Shaping a nanobody against a DUF177 protein

One tyrosine stands out at this site, its aromatic ring set on a helix near the beginning of the target chain. Around it lie an acidic stretch and an asparagine-rich loop that ends in a phenylalanine. The target is a DUF177 domain-containing protein from the Terrabacteria group, possibly just one domain of it.

Target sequence: MKIDLRKLYSLASVDVDGVITFPEERLKSAGIIRLEDVNVHGKAIINYEDEIELDLDLSGKMYLPCAISLEEVEVPFATKIEEIIGENNINNNFYLDLSDILWENIVLEIPIKVVKEGVQLETSSGKGWSVEEN

Starting nanobody: QVQLQESGGGLVQAGGSLRLSCAVSGIIFSLAYFYWYRQAPGKQRELVAIITIKSLELYADSAKGRFTISRDNTKNTVYLQMDNLKPEDTAVYYCNAVLRGLQYWGQGTQVTVSS

Computed backbone of the complex, before any changes:
């Protein structure tokens, strides 16, 4: 997903809207079985310091292995990206590529573990200890 | 009134150099983004280079390594240094200033590169 820098510098603001996909190798490296319906919606704004401010809503569905059964679990995610991009992230092709920023924010949404609904540990939480999600 | 006046065009042999100038008045120069476009006969106008308010330089692939955009905020002037010119660089070159969503255009300067 790319922002047209000519339009951004001309209009001071551009809309960012679309569906994005990622290479299967990236998904495998992050432990994601598959991604579906990854949508981006929001704006990029140029500020007075010649920096690009992103205000994006990122949503989709990731499919992860159940921590107990290894069956596929659908994990919906939605997050907000509020980042400032300096010149270090701009290449010389009149475009800003958002792929890496979007991917980093998807990775942050990966839960530590997932358990499929209806699958439970043989040992339920006993008095004095439990299995805890962080 | 906002005015952009290009100069420095002309006829040059392939491998030669030209420096285009764009003298700007009637806007706050330091807050404007500047673009160089070119248009060859029978072709669409194409973007050649951008210089931002903090002097970040962006180039079209056809210009990289040969052209240098610059700005002098004390002279209110934008430059395009064109080196190792080729016949395909023959075009009218336009300076374009953008300030807060408003665009201003010069009338263009002709660059002709002979083989």
């Amino acid at each position: 997903m790319k922002i047209d820098l000519r339009k951004l510098y001309s209009l001071a603001s551009v809309d960012v809207d679309g569906v994005i996909t990622f290479p299967e190798e990236r998904l495998k490296s992050a432990g994601i079985i598959r991604l579906e319906d990854v949508n981006v919606h929001g704006k990029a704004i140029i500020n007075y310091e010649d920096e690009i401010e992103l205000d994006l809503d990122l949503s989709g569905k990731m499919y992860l292995p159940c921590a107990i059964s290894l069956e596929e679990v659908e994990v919906p995610f939605a997050t907000k990206i509020e980042e400032i991009i300096g010149e270090n992230n701009i290449n010389n092709n009149f475009y800003l590529d958002l792929s890496d920023i979007l991917w980093e924010n998807i990775v942050l949404e990966i839960p530590i573990k997932v358990v499929k609904e209806g699958v439970q540990l043989e040992t339920s939480s006993g008095k004095g200890w439990s299995v805890e999600e962080n | 009134q906002v005015q952009l006046q290009e100069s420095g065009g002309g006829l040059v042999q392939a491998g030669g150099s030209l420096r285009l100038s764009c003298a700007v008045s009637g806007i706050i120069f330091s807050l404007a983004y500047f673009y160089w476009y070119r248009q060859a006969p029978g072709k669409q106008r194409e973007l050649v280079a951008i210089i931002t308010i903090k002097s970040l330089e962006l180039y079209a692939d056809s210009a990289k390594g040969r052209f240098t955009i610059s700005r002098d905020n004390t002279k209110n002037t934008v430059y395009l240094q064109m080196d190792n010119l080729k016949p395909e660089d023959t075009a009218v070159y336009y300076c374009n200033a953008v300030l807060r969503g408003l665009q201003y255009w010069g009338q263009g300067t002709q660059v002709t590169v002979s083989s």

Everything said here about structure and binding comes from prediction, and nothing has been measured. Residues are numbered sequentially along each chain, without an antibody numbering scheme.

That tyrosine is the target's Tyr9, and the nanobody initially surrounds it with Tyr33, Ile50, Thr52 and Leu58. The nanobody's CDR2 also reaches the target's acidic Glu49 and Asp50, while its framework Leu47 and Ala60 rest against the target's Phe94. In what follows, mutated residues belong to the nanobody and the partners they contact belong to the target.

The first trial changes phenylalanine 34 to isoleucine, at a CDR1 position with no lasting contact with the target. The calculation favors the mutation, and this becomes the best design so far. Isoleucine makes no lasting contact either, so the interface offers no direct explanation.

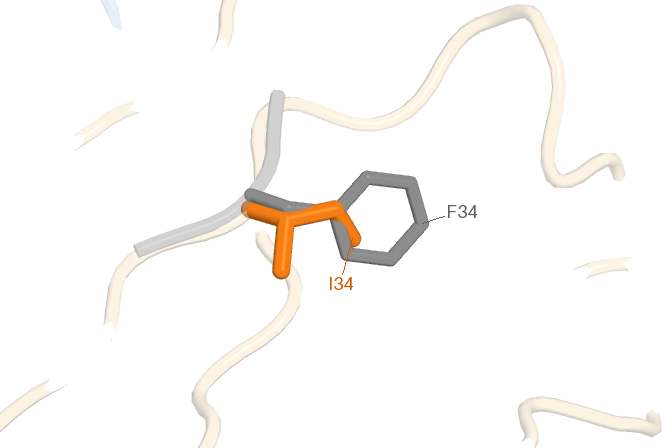
Phenylalanine 34 to isoleucine, with the old side chain gray and the new one orange; target residues, blue in these close-ups, are too distant to appear. Throughout, dashed lines are the polar contacts of just the one model drawn; only those that persist from model to model count as bonds in the text.

Next comes leucine 56 to phenylalanine, in CDR2, where the leucine lies against Ile90. Predicted binding is essentially unchanged, so leucine stays. The ring touches both Glu87 and Ile90, but the nanobody's Leu58 loses Leu5, and the gain and loss may cancel.

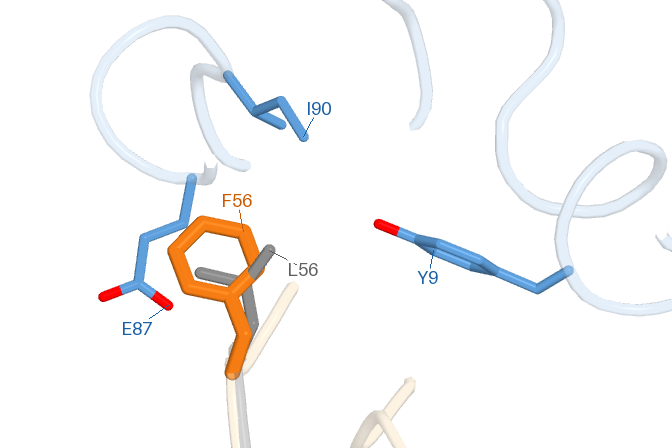
Leucine 56 to phenylalanine, beside the target's Tyr9, Glu87 and Ile90.

At the same position beside Ile90, we now try leucine 56 to glutamate. The modelled interface deteriorates sharply, and the mutation is dropped. No reliable binding pose emerges. A likely reason is that a hydrophobic contact gives way to a negative charge near the target's own Glu87 and Asp50.

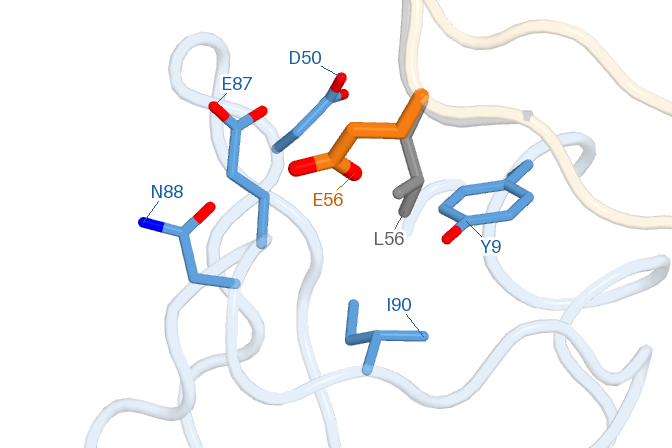
Leucine 56 to glutamate, laid onto the earlier pose near the target's Asp50, Glu87 and Ile90.

The fourth trial combines tyrosine 33 to valine, lysine 54 to leucine and glutamine 103 to lysine. Tyr33 rests on Tyr9 and hydrogen bonds to Asp50, while Gln103, in CDR3, only grazes Ser10. Lys54 lies along Glu49 and Asp50, with a salt bridge to the former and a backbone hydrogen bond to the latter. The set is strongly disfavored by the calculation and discarded. The complex cannot be modelled with confidence. Losing an aromatic contact and a charge pair could account for that, though we cannot divide the blame.

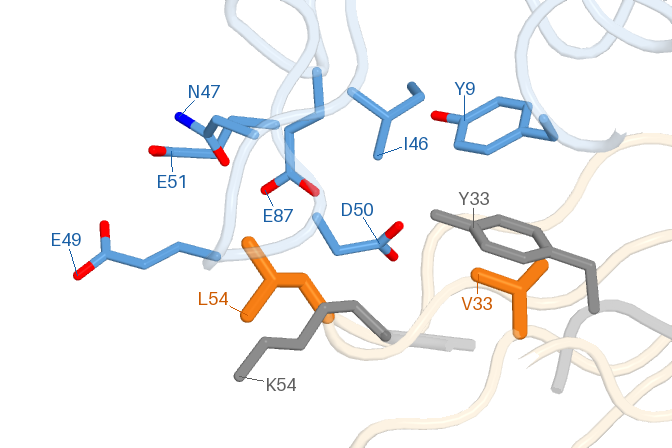
Lysine 54 to leucine and tyrosine 33 to valine, with the target's Tyr9, Glu49 and Asp50.

Now take isoleucine 50 to glutamine, glutamate 57 to threonine and leucine 58 to tryptophan, all in CDR2. Ile50 nestles against Arg6, Tyr9 and Phe94, Glu57 brushes Asn92, and Leu58 sits among Leu5, Tyr9, Asn93 and Phe94. Together they are predicted to impair binding severely, and none is kept. The nanobody's placement becomes uncertain. Perhaps a polar amide and a bulky indole fit poorly into this largely hydrophobic cluster.

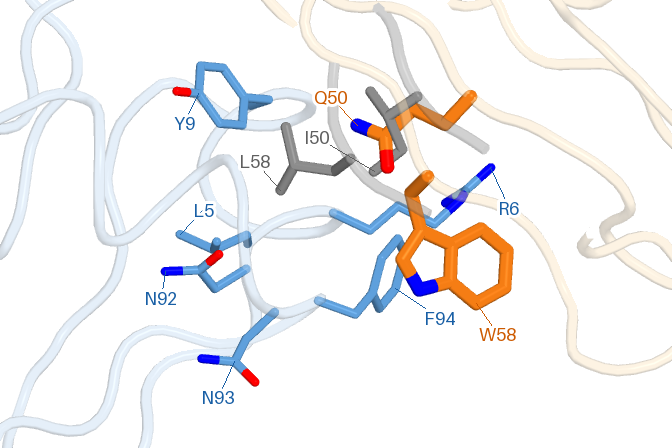
Leucine 58 to tryptophan and isoleucine 50 to glutamine, around the target's Leu5, Arg6, Tyr9 and Phe94.

The sixth trial brings lysine 54 to tyrosine, leucine 58 to tyrosine and tyrosine 59 to lysine. The original lysine pairs with Glu49, the leucine sits between Tyr9 and Phe94, and the tyrosine lightly touches Asn92 and Phe94. The calculation weighs heavily against this variant, so we leave it. With no dependable pose to inspect, the lost salt bridge and crowding at position 58 remain only suspects.

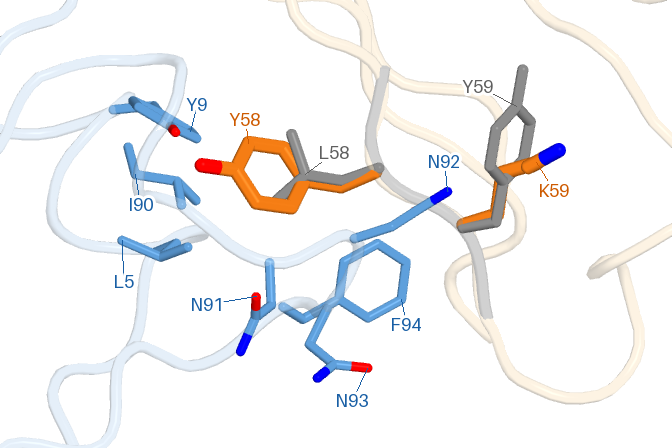
Leucine 58 to tyrosine and tyrosine 59 to lysine, laid onto the earlier pose by the target's Tyr9, Asn92 and Phe94.

Then we have isoleucine 50 to threonine, serine 55 to threonine and leucine 58 to isoleucine. Ile50 and Leu58 share Tyr9 and Phe94, while Ser55 just reaches Asp50. Predicted binding falls steeply, and the set is rejected. No convincing complex is found. Threonine offers less hydrophobic surface at position 50, and isoleucine branches closer to the backbone than leucine, so either could loosen the fit.

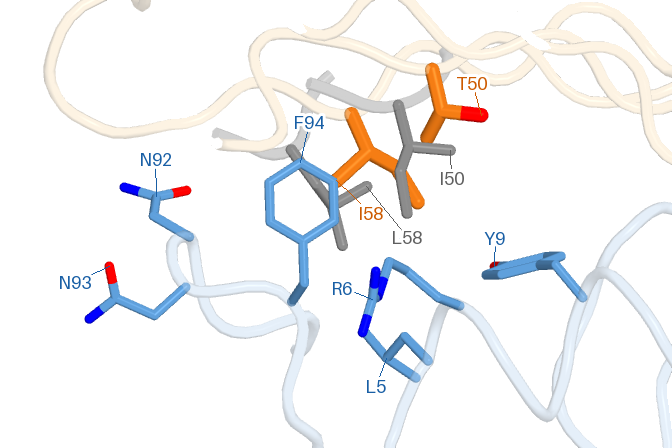
Leucine 58 to isoleucine and isoleucine 50 to threonine, with the target's Arg6, Tyr9 and Phe94.

The eighth trial joins tyrosine 33 to phenylalanine, isoleucine 53 to arginine and tyrosine 59 to phenylalanine. Beforehand, Tyr33 contacts Tyr9 and hydrogen bonds to Asp50, Ile53 leans on Tyr48, and Tyr59 skims Asn92 and Phe94. The modelled interface improves, and all three enter the best design so far.

Arg53 lies against Asp50, forms a salt bridge and a backbone hydrogen bond with it, and also hydrogen bonds to the backbone of Asn47. Phe33 gives up the hydroxyl's bond but presses on Tyr9 and Asp50, while Phe59 stays peripheral. Nearby, the backbone of the nanobody's Glu57 bonds to Asn92, and its Thr52 loses some contact with Asp50. A positive charge facing an acidic patch is an appealing explanation, but this trial does not isolate it.

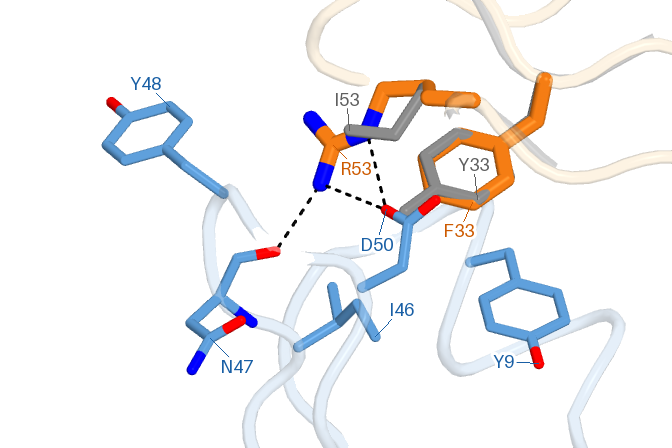
Isoleucine 53 to arginine and tyrosine 33 to phenylalanine, with the target's Tyr9, Asn47, Tyr48 and Asp50.

Leucine 58 to valine is tried alone, on a side chain that now spans Leu5, Tyr9, Asn92 and Phe94. It is predicted to impair binding, so leucine remains. Valine reaches only Phe94. The nanobody's Ile50 loses Arg6, its Leu56 loses Ile90 and its Lys54 loses the salt bridge, despite new contacts from its Thr52 and Asp61. Leucine's reach seems to help seat the whole loop.

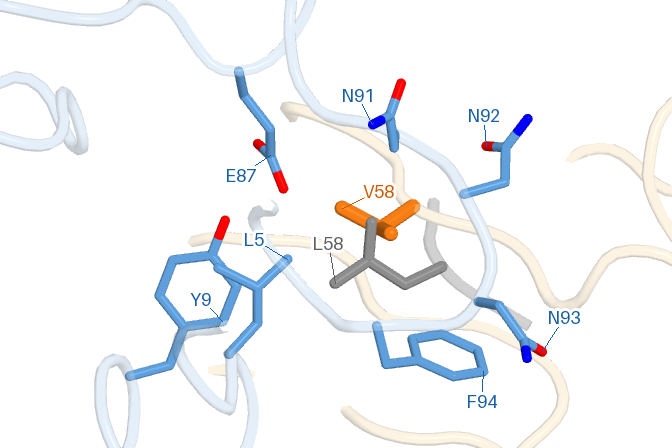
Leucine 58 to valine, among the target's Leu5, Tyr9, Asn92 and Phe94.

Over in CDR3, we change leucine 102 to threonine, at a position with no persistent partner. The calculation is indifferent, and leucine is retained. Threonine also stays clear of the target, and the backbone bond from the nanobody's Glu57 to Asn92 disappears at no evident cost.

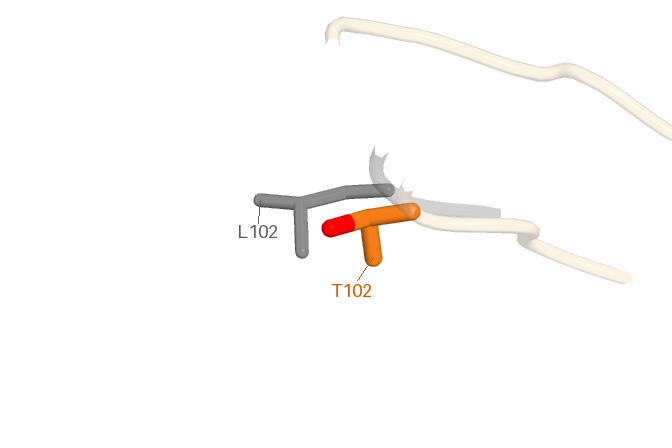
Leucine 102 to threonine, with no target residue near enough to draw.

The eleventh trial is phenylalanine 59 to leucine, where the ring brushes Asn92, Asn93 and Phe94. The modelled interface holds about level, so phenylalanine stays. Leu59 makes a backbone hydrogen bond to Asn92 as the nanobody's Glu57 loses its own. Such bonds need no particular side chain, which may explain the tolerance.

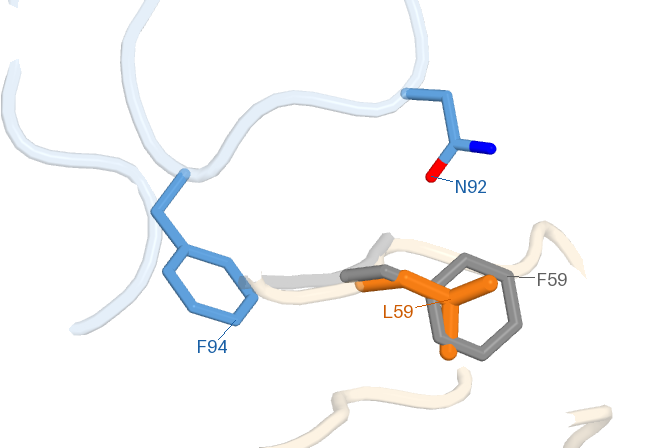
Phenylalanine 59 to leucine, next to the target's Asn92 and Phe94.

Now consider phenylalanine 33 to isoleucine, threonine 52 to valine and arginine 53 to aspartate. Phe33 and Thr52 both touch Tyr9, Thr52 hydrogen bonds to Asp50 and Glu87, and Arg53 pairs with Asp50. This combination is heavily disfavored by the calculation and set aside. It yields no trustworthy pose. Aspartate probably repels Asp50, but the missing hydroxyl and ring could matter too.

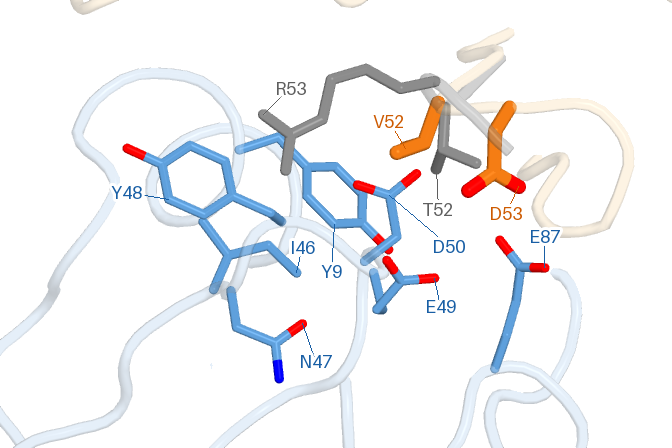
Arginine 53 to aspartate and threonine 52 to valine, laid onto the earlier pose near the target's Asn47, Asp50 and Glu87.

Back in CDR3, we try glutamine 103 to histidine, where glutamine makes only glancing contact with Ser10. The mutation is predicted to improve binding and joins the best design so far. His103 hydrogen bonds to Ser10. Its ring is more rigid than glutamine's side chain and may hold a polar nitrogen in a better position.

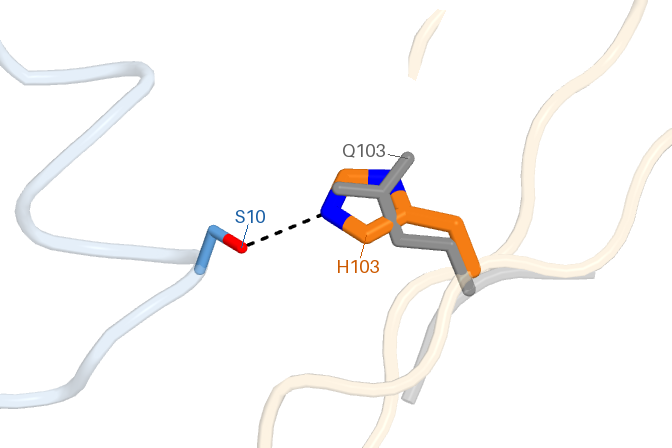
Glutamine 103 to histidine, facing the target's Ser10.

Leucine 56 to phenylalanine returns in this newer background, with leucine touching Glu87 and Ile90. Again the calculation shows no real preference, and leucine stays. The ring trades Ile90 for Asp50. The nanobody's Thr52 gains contact with Asp50, and its Lys64 takes over from Leu58 against Asn92. Contacts seem to shuffle without net benefit.

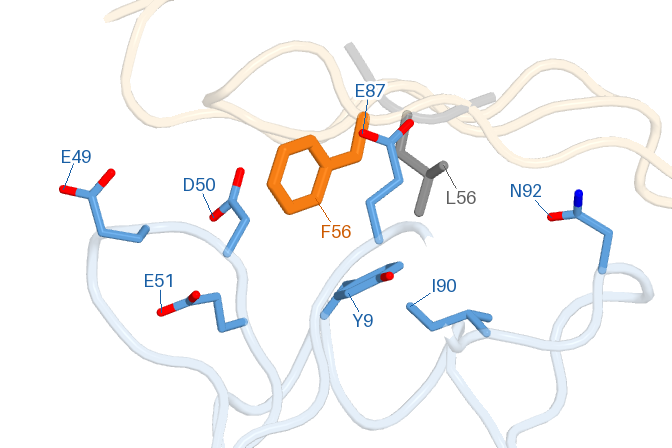
Leucine 56 to phenylalanine, near the target's Asp50, Glu87 and Ile90.

Next door, glutamate 57 to proline replaces a residue that only skirts Asn92. Predicted binding hardly moves, and glutamate is kept. Proline touches Asn92 just as lightly, suggesting that neither charge nor flexibility matters much here.

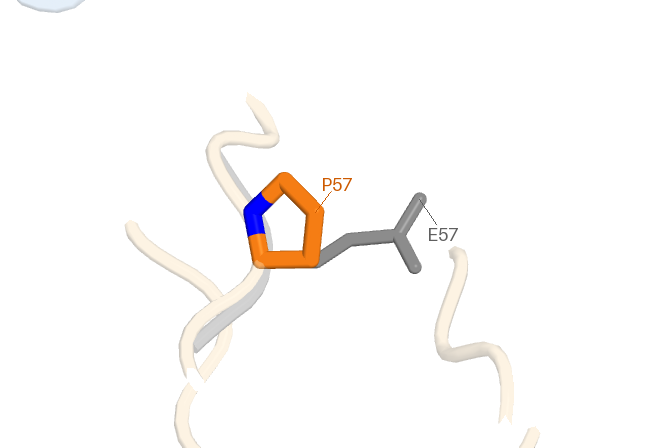
Glutamate 57 to proline, with no target residue close enough to show.

We turn to arginine 53 to tryptophan, at the residue that bonds to Asp50 and the backbone of Asn47. The modelled interface deteriorates badly, so arginine stays. No pose can be assigned with confidence. Tryptophan cannot form the salt bridge, but the earlier isoleucine held a pose without one, so bulk probably contributes too.

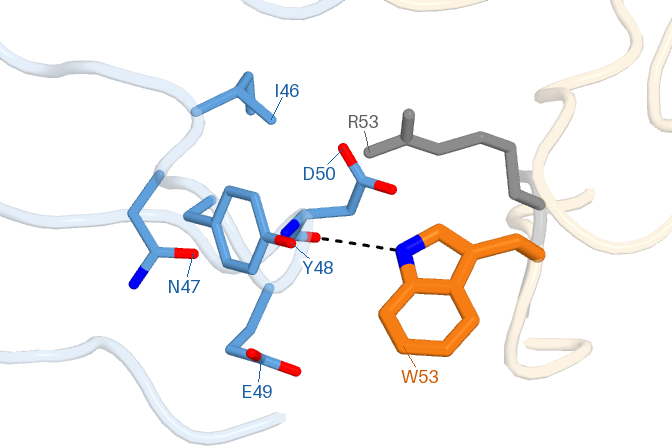
Arginine 53 to tryptophan, beside the target's Asn47, Tyr48 and Asp50.

The best design overall is the one from the thirteenth trial, carrying Phe33, Ile34, Arg53, Phe59 and His103. The calculation favors it greatly over the start and models its interface with confidence.

Final nanobody: QVQLQESGGGLVQAGGSLRLSCAVSGIIFSLAFIYWYRQAPGKQRELVAIITRKSLELFADSAKGRFTISRDNTKNTVYLQMDNLKPEDTAVYYCNAVLRGLHYWGQGTQVTVSS

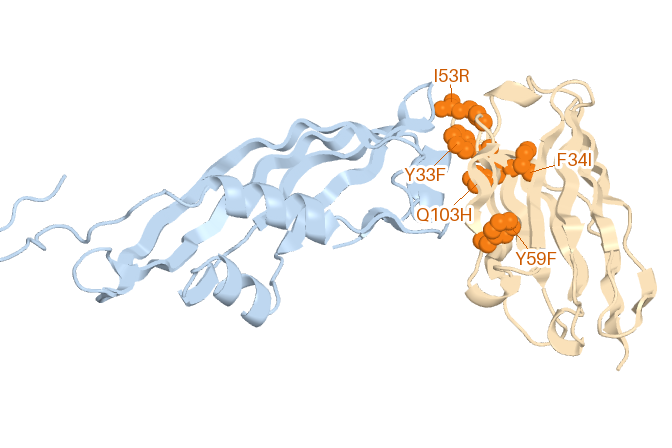
The final complex, with the target pale blue, the nanobody pale orange and the side chains that differ from the start as orange spheres.

So what does this target want? Around its Tyr9 and Phe94, the predictions favor a close hydrophobic fit from the nanobody: leucine at 58 and, on the evidence of combined mutations, isoleucine at 50 and an aromatic ring at 33. Toward the target's Glu49 and Asp50, they favor positive charges and hydrogen bond donors, supplied by the nanobody's Arg53, Lys54 and Thr52. At the target's Ser10, they favor histidine at 103, alongside the unchanged Tyr35.

Position 56 accepts leucine or phenylalanine, and positions 57, 59 and 102 tolerate the alternatives tried singly. Isoleucine at 34 is preferred for reasons the contacts leave open. The predictions argue against negative charges facing the acidic patch, against shortening Leu58, and against tryptophan in place of Arg53.